Binder variants against the exodeoxyribonuclease 7 small subunit

The target is the small subunit of exodeoxyribonuclease 7 from Bacillota; the sequence shown may be one domain of it.

Target sequence: MAKKATTFEAAVTRLDEIVKQLEEGGESLDSSMKLFEEGSALATLCYEKLKQAEQKITQLSALEKEEQA
Starting binder, a 91-residue minibinder: DEEEEEEYERAMRRIERRKEELAELAKDKDPEMVKLAENFLEQAEEFLKTIEKIRKKVGEKEKEKAEKMMKKVSELFFRFADILMKLLAKQ

Nobody has measured binding here: every structure and every effect described below is computed by a structure prediction model.

The first variant puts leucine in place of Phe80 and valine in place of Leu84, and it scores above the starting design. Both residues sit on the binder's third helix. Phe80 packs against the target's Leu15, Val19, Leu22, Phe36 and Gly39; leucine keeps only Val19, Phe36 and Gly39. Valine at 84 still meets the target's Phe36, as leucine did. Smaller nonpolar side chains may simply fit better here, though the contact list alone does not explain the gain. Both changes are carried forward into the working design.

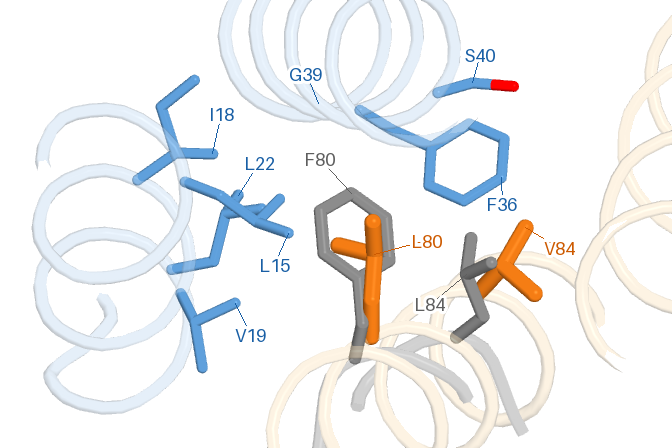
Leucine in place of Phe80 and valine in place of Leu84, with old side chains gray, new ones orange, and the target's Leu15, Ile18, Val19, Leu22, Phe36, Gly39 and Ser40 blue. Throughout, dashed lines are the polar contacts of just the one model drawn; the text counts only contacts that most of the models share.

The next variant has valine in place of Phe40 and alanine in place of Ile54, both on the binder's second helix. Its predicted affinity is far lower than that of the working design, which therefore stays as it is. Before the changes, Phe40 covers the target's Phe36, Ser40 and Ala43, while Ile54 covers Leu50, Glu54 and Ile57. Afterwards the model cannot place the binder with confidence. Both new side chains are smaller, so they probably fill less of the space between the helices.

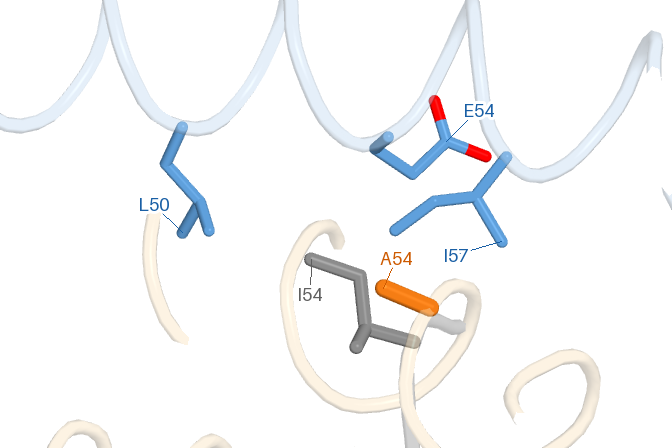
Alanine in place of Ile54, near the target's Leu50, Glu54 and Ile57.

With glutamine in place of Glu46 and valine in place of Met70, the variant scores level with the working design, and neither change is kept. Glu46, on the second helix, rests against the target's Tyr47, and glutamine does the same without the charge. Met70, on the third helix, loses its contacts with the target's Phe8 and Leu50 when it becomes valine. Elsewhere, the binder's Lys72 gains a salt bridge with the target's Asp16, which may offset some of that loss.

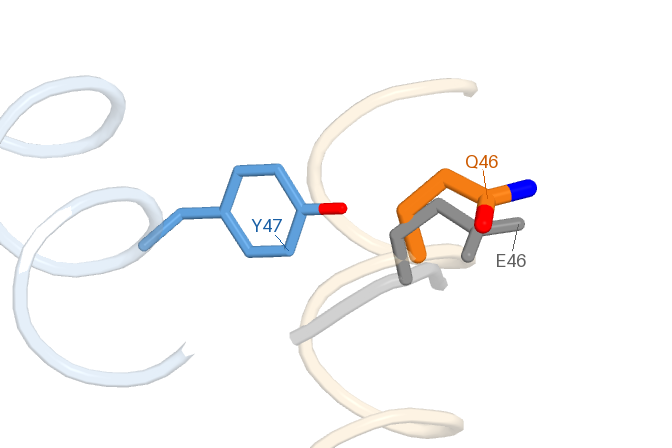
Glutamine in place of Glu46, beside the target's Tyr47.

Tryptophan in place of both Phe47 and Leu76 makes predicted affinity decrease sharply. In the working design, Phe47 on the second helix packs against the target's Cys46, Tyr47 and Leu50, and Leu76 on the third helix packs against Leu15, Asp16 and Val19. The variant has no binding pose that the model trusts. Tryptophan is bulkier than either original, so crowding is a likely cause, but the two positions cannot be told apart.

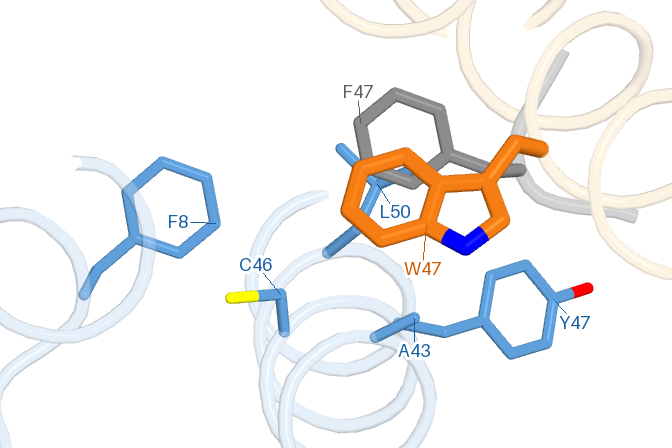
Tryptophan in place of Phe47, with the target's Phe8, Ala43, Cys46, Tyr47 and Leu50.

Methionine in place of Phe47, joined by phenylalanine in place of Ile83, scores far below the working design. Methionine keeps all three of Phe47's target contacts: Cys46, Tyr47 and Leu50. At 83, on the third helix, isoleucine touches the target's Val19, Leu22 and Glu23, whereas phenylalanine holds Leu22, gives up the other two and reaches Phe36. The larger ring at 83 may fit poorly, yet the surviving contacts do not account for so large a drop.

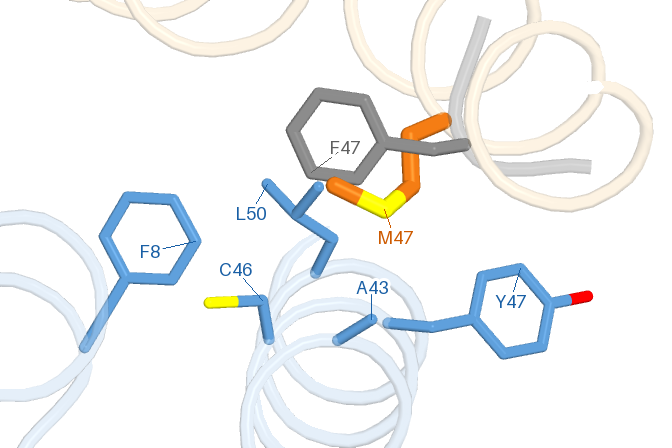
Methionine in place of Phe47, with the target's Phe8, Ala43, Cys46, Tyr47 and Leu50.

Another variant carries valine in place of Glu46 and isoleucine in place of Lys72. Predicted affinity is much lower. Valine still lies against the target's Tyr47, so that contact survives. Lys72, on the third helix, packs against the target's Val12; isoleucine only grazes it. Isoleucine also has no charge to offer the nearby Asp16 of the target, which may matter, although the change at 46 could share the blame.

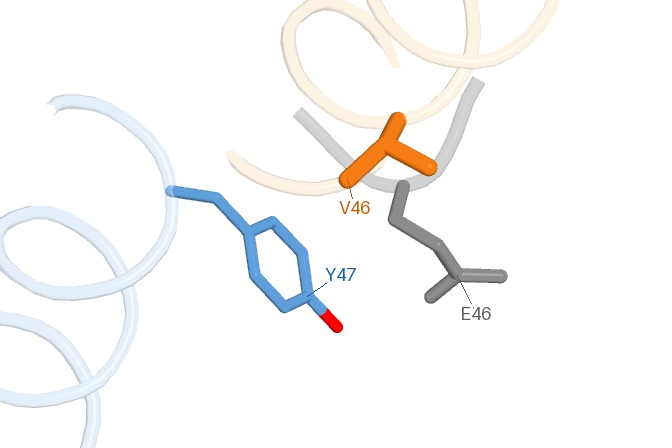
Valine in place of Glu46, beside the target's Tyr47.

Methionine in place of Leu36 and histidine in place of Arg79 give a variant that scores far below the working design. Leu36, on the second helix, sits against the target's Glu37, and methionine turns to Phe36 instead. Arg79, on the third helix, packs on the target's Val19 and forms a salt bridge with Glu23. Histidine keeps the packing but loses the salt bridge, plausibly because it is shorter and only weakly basic. The separate costs of the two changes are unknown.

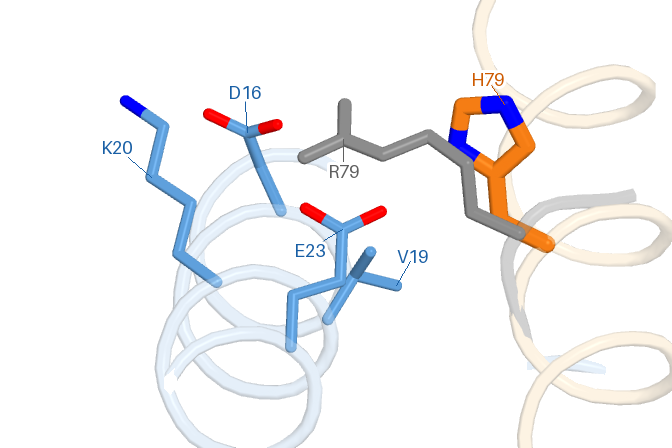
Histidine in place of Arg79, with the target's Asp16, Val19, Lys20 and Glu23.

Serine replaces both Lys57 and Leu87 in the next variant, and predicted affinity falls by a large margin. Lys57, near the end of the second helix, forms a salt bridge with the target's Glu54, packs on Ile57 and hydrogen-bonds to Thr58. Leu87, far along the third helix, packs on the target's Leu29, Ser32 and Met33. Neither serine holds any lasting contact with the target. A small polar side chain supplies neither the charge of lysine nor the nonpolar bulk of leucine, which probably hurts.

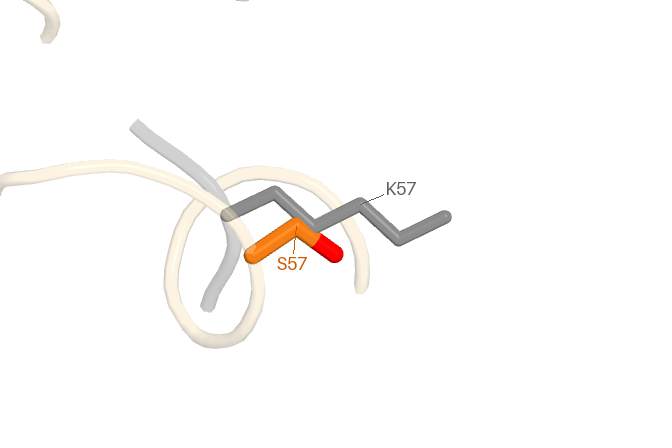
Serine in place of Lys57, with the old binder laid onto the new pose and no target residue close enough to be drawn.

Tyrosine in place of Val58, together with phenylalanine in place of Ile83, also scores far below the working design. Val58 lies in the loop after the second helix and makes only slight contact with the target's Ile57. Ile83 is more engaged, lying on the target's Val19, Leu22 and Glu23. With both changes, the predicted binding arrangement becomes unreliable. Each new side chain is larger than the old one, so poor fit is a reasonable guess at either site.

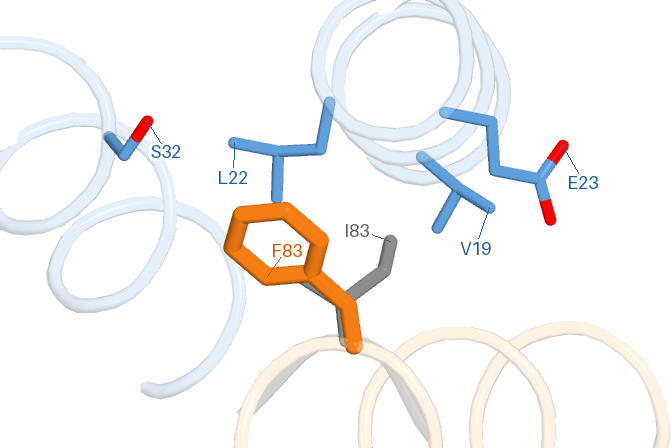
Phenylalanine in place of Ile83, with the target's Val19, Leu22, Glu23 and Ser32.

Histidine in place of Phe47 and tryptophan in place of Leu80 send predicted affinity far down. Phe47 meets the target's Cys46, Tyr47 and Leu50; Leu80 meets Val19, Phe36 and Gly39. No dependable pose remains to show what the new residues do. Histidine is more polar than phenylalanine, and tryptophan is much larger than leucine, so either could disturb these largely nonpolar contacts.

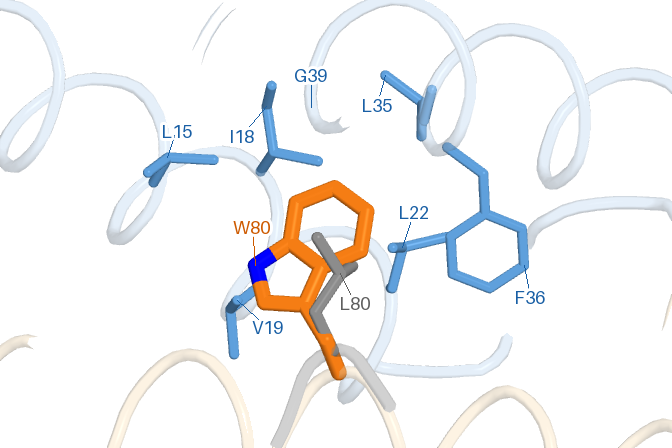
Tryptophan in place of Leu80, with the target's Leu15, Ile18, Val19, Leu22, Leu35, Phe36 and Gly39.

Tryptophan in place of Phe40, with leucine in place of Lys57, yields a variant whose predicted affinity is far lower. Tryptophan still packs on the target's Ser40 and Ala43 and adds Gly39, but it loses Phe36. Leucine at 57 stays on the target's Ile57 while giving up the salt bridge with Glu54 and the hydrogen bond to Thr58. Leucine cannot pair with an acidic residue, a likely part of the cost, though tryptophan may contribute too.

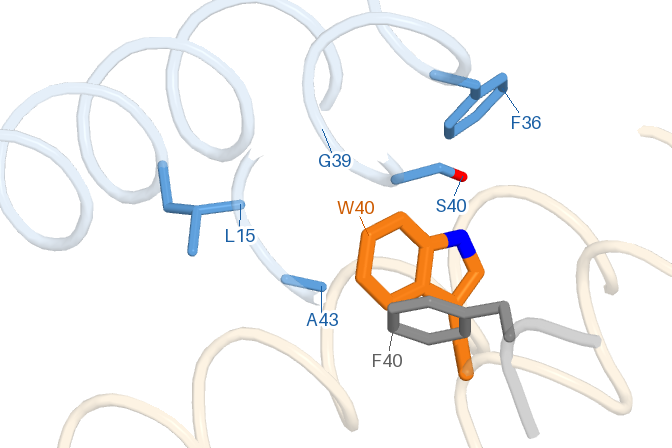
Tryptophan in place of Phe40, with the target's Leu15, Phe36, Gly39, Ser40 and Ala43.

Isoleucine in place of Glu46 and tyrosine in place of Lys53 make a variant that scores below the working design, by a clear but less drastic margin. Isoleucine keeps the contact with the target's Tyr47. Lys53, on the second helix, packs on the target's Glu54 but lies close to Lys51, which has the same charge. Tyrosine removes that clash of charges, still packs on Glu54 and hydrogen-bonds to Thr58. Meanwhile the binder's Lys57 loses its salt bridge with Glu54 and its bond to Thr58, a loss that may outweigh the gains.

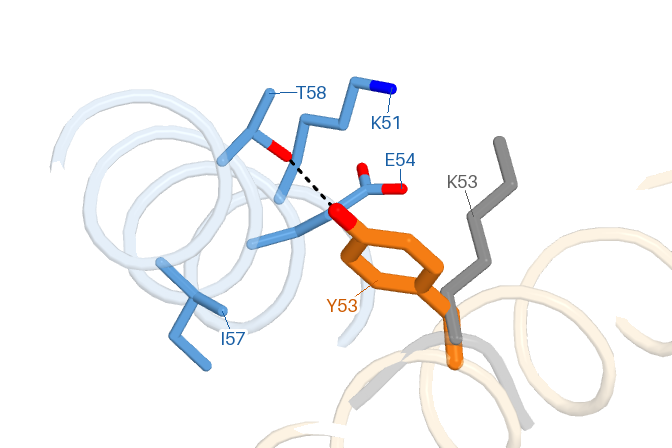
Tyrosine in place of Lys53, with the target's Lys51, Glu54, Ile57 and Thr58.

With tryptophan in place of Phe47 and threonine in place of Leu80, predicted affinity decreases greatly. Phe47 lies on the target's Cys46, Tyr47 and Leu50, and Leu80 on Val19, Phe36 and Gly39. The model offers no convincing pose for the variant. Threonine is shorter and more polar than leucine, so it probably covers the target's nonpolar residues less well; tryptophan's extra bulk could also be at fault.

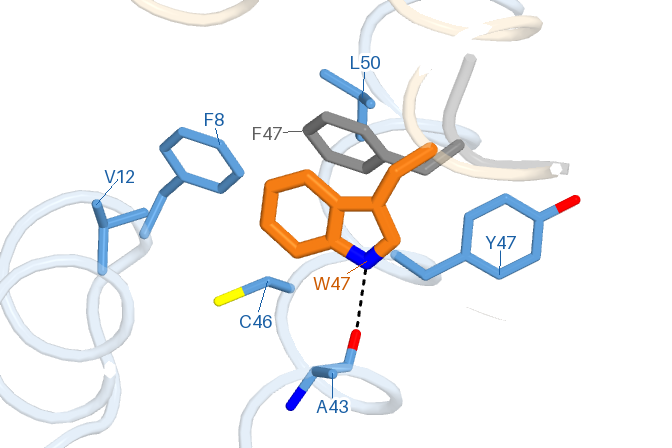
Tryptophan in place of Phe47, with the target's Phe8, Val12, Ala43, Cys46, Tyr47 and Leu50.

Arginine in place of Ile54 and valine in place of Lys72 leave the variant far below the working design. Ile54 packs on the target's Leu50, Glu54 and Ile57. Arginine gains a salt bridge with Glu54 but abandons the two nonpolar neighbors. Valine at 72 scarcely meets the target's Val12, and the whole binder shifts its position. One new salt bridge apparently does not repay the lost nonpolar contact, although the change at 72 clouds the comparison.

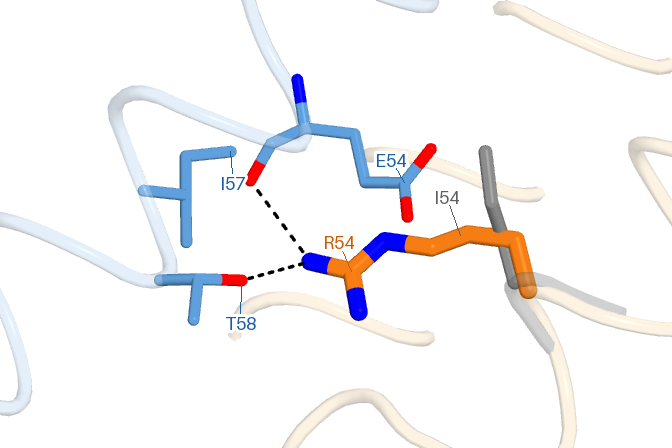
Arginine in place of Ile54, with the old binder laid onto the new pose and the target's Glu54, Ile57 and Thr58 drawn.

Phenylalanine in place of Thr50, along with threonine in place of Leu80, scores far below the working design. Thr50 is on the second helix, against the target's Leu50 and Glu54, while Leu80 covers Val19, Phe36 and Gly39. The predicted complex can no longer be trusted after the changes. Phenylalanine may be too large for its site, and threonine offers less nonpolar surface at 80; the pair does not show which matters more.

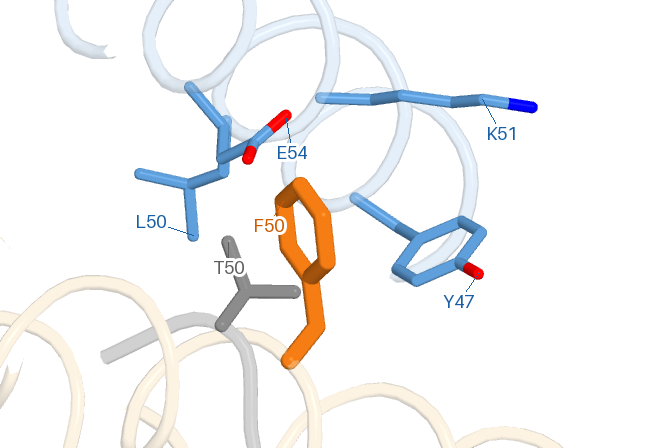
Phenylalanine in place of Thr50, with the target's Tyr47, Leu50, Lys51 and Glu54.

Histidine in place of Phe40 and arginine in place of Lys53 raise predicted affinity plainly, and both changes join the working design. Histidine keeps packing on the target's Phe36 and Ser40, loses Ala43, and forms a hydrogen bond to Ser40. Arginine packs on the target's Glu54, as lysine did, and adds a salt bridge with it. Histidine's mix of ring and polar groups plausibly suits a site with both Phe36 and Ser40, but the gain cannot be assigned to either change alone.

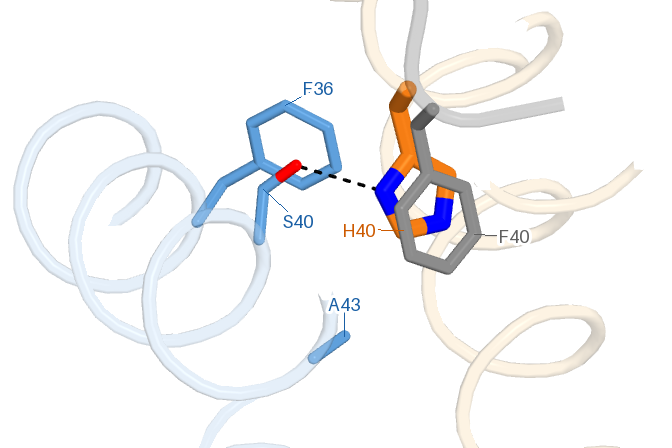
Histidine in place of Phe40, with the target's Phe36, Ser40 and Ala43.

Glutamate in place of Arg53 and leucine in place of Val58 leave predicted affinity about where it was, so the working design stands. Arg53 holds a salt bridge with the target's Glu54; glutamate, with the same charge as Glu54, makes no stable contact. Leucine at 58 brushes the target's Ile57 much as valine did. The result suggests that the salt bridge at 53 adds little, unless leucine quietly compensates for its loss.

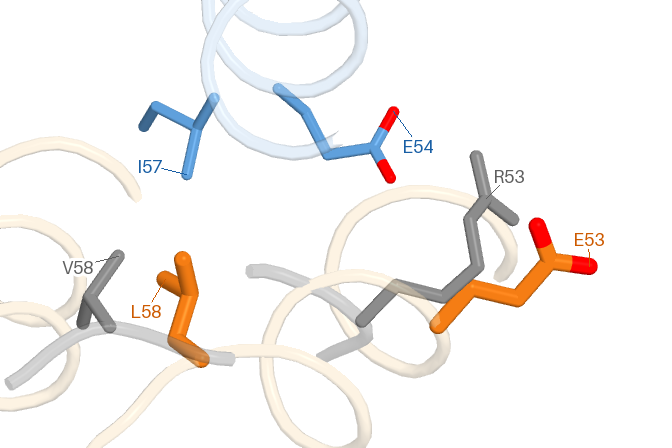
Glutamate in place of Arg53 and leucine in place of Val58, with the target's Glu54 and Ile57.

Glutamine in place of Leu36 and histidine in place of Lys65 bring a large drop in predicted affinity. Leu36 packs on the target's Glu37, while Lys65, on the third helix, has no lasting target contact. The variant's binding pose is too uncertain to read. Because Lys65 stands apart from the target, suspicion falls on 36, where glutamine replaces a nonpolar side chain with a polar one, but this is not proof.

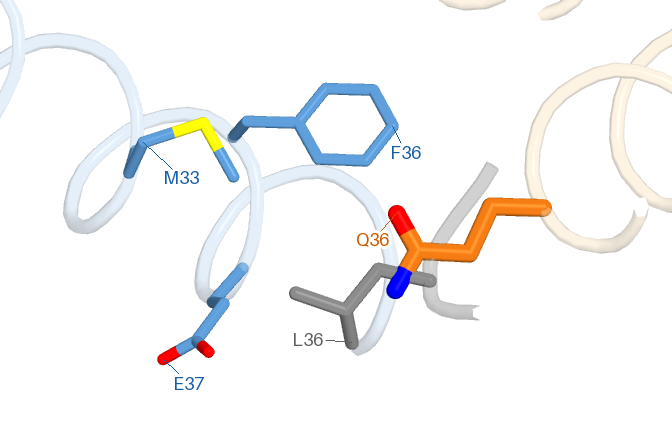
Glutamine in place of Leu36, with the target's Met33, Phe36 and Glu37.

Phenylalanine in place of Ile54 and arginine in place of Lys65 score far below the working design. Phenylalanine keeps the target's Leu50 and Glu54 and adds Ala53 and Ile57, while residue 65 touches nothing on the target in either form. Farther up the second helix, the binder's Met33, Leu36 and His40 lose contacts with the target's Met33, Glu37 and Ser40 respectively. The bulkier ring may push the helix out of place, so more contacts at one site need not mean a better complex.

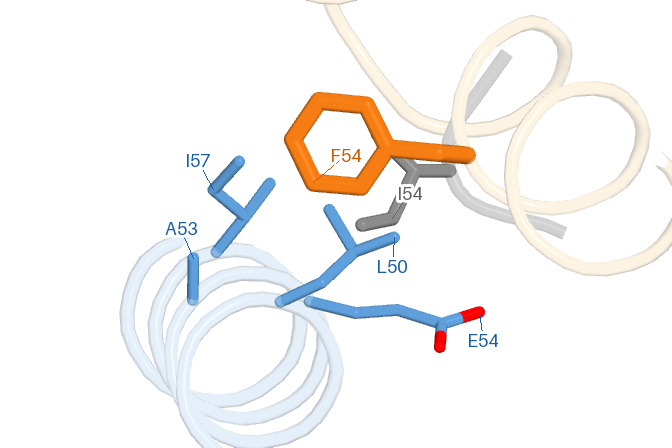
Phenylalanine in place of Ile54, with the target's Leu50, Ala53, Glu54 and Ile57.

The best design overall is therefore the starting binder with leucine at 80, valine at 84, histidine at 40 and arginine at 53. It scores far above the start, and its predicted interface is confident.

Final binder sequence: DEEEEEEYERAMRRIERRKEELAELAKDKDPEMVKLAENHLEQAEEFLKTIERIRKKVGEKEKEKAEKMMKKVSELFFRLADIVMKLLAKQ

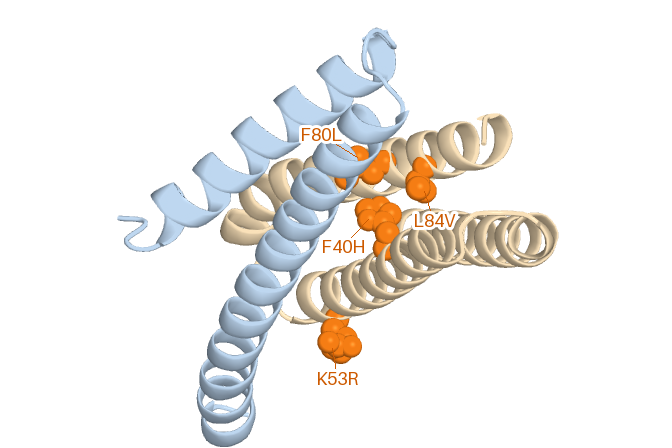
The whole final complex, target pale blue and binder pale orange, with the side chains that differ from the start as orange spheres.

For this target, the predictions favor a binder that lays two helices along it, with nonpolar side chains of the right size at the center. On the second helix, Phe47 and Ile54 are the safest choices: every replacement tried at either site comes with a large drop, even when contacts persist. Leu36 also looks worth keeping. On the third helix, leucine suits 80, where tryptophan and threonine both appear in failing pairs, and isoleucine suits 83 better than phenylalanine seems to. Leu76 and Leu87 are best left nonpolar and close to their present size.

Charge matters at the edges. Lys57 and Arg79 face the target's Glu54 and Glu23, and variants that lose either basic residue fare much worse. Lys72, near Asp16, follows the same pattern. Position 40 favors histidine, which can both pack and hydrogen-bond, over valine or tryptophan. Position 53 is more forgiving, since arginine and glutamate score alike, and position 46 accepts glutamine, while its nonpolar replacements appear only in weaker variants.

What to avoid is extra bulk at 47, 50, 54, 80 and 83, polar side chains where leucine packs, and the loss of basic residues beside the target's acids. Most of these lessons come from paired changes, so single changes would be needed to settle them.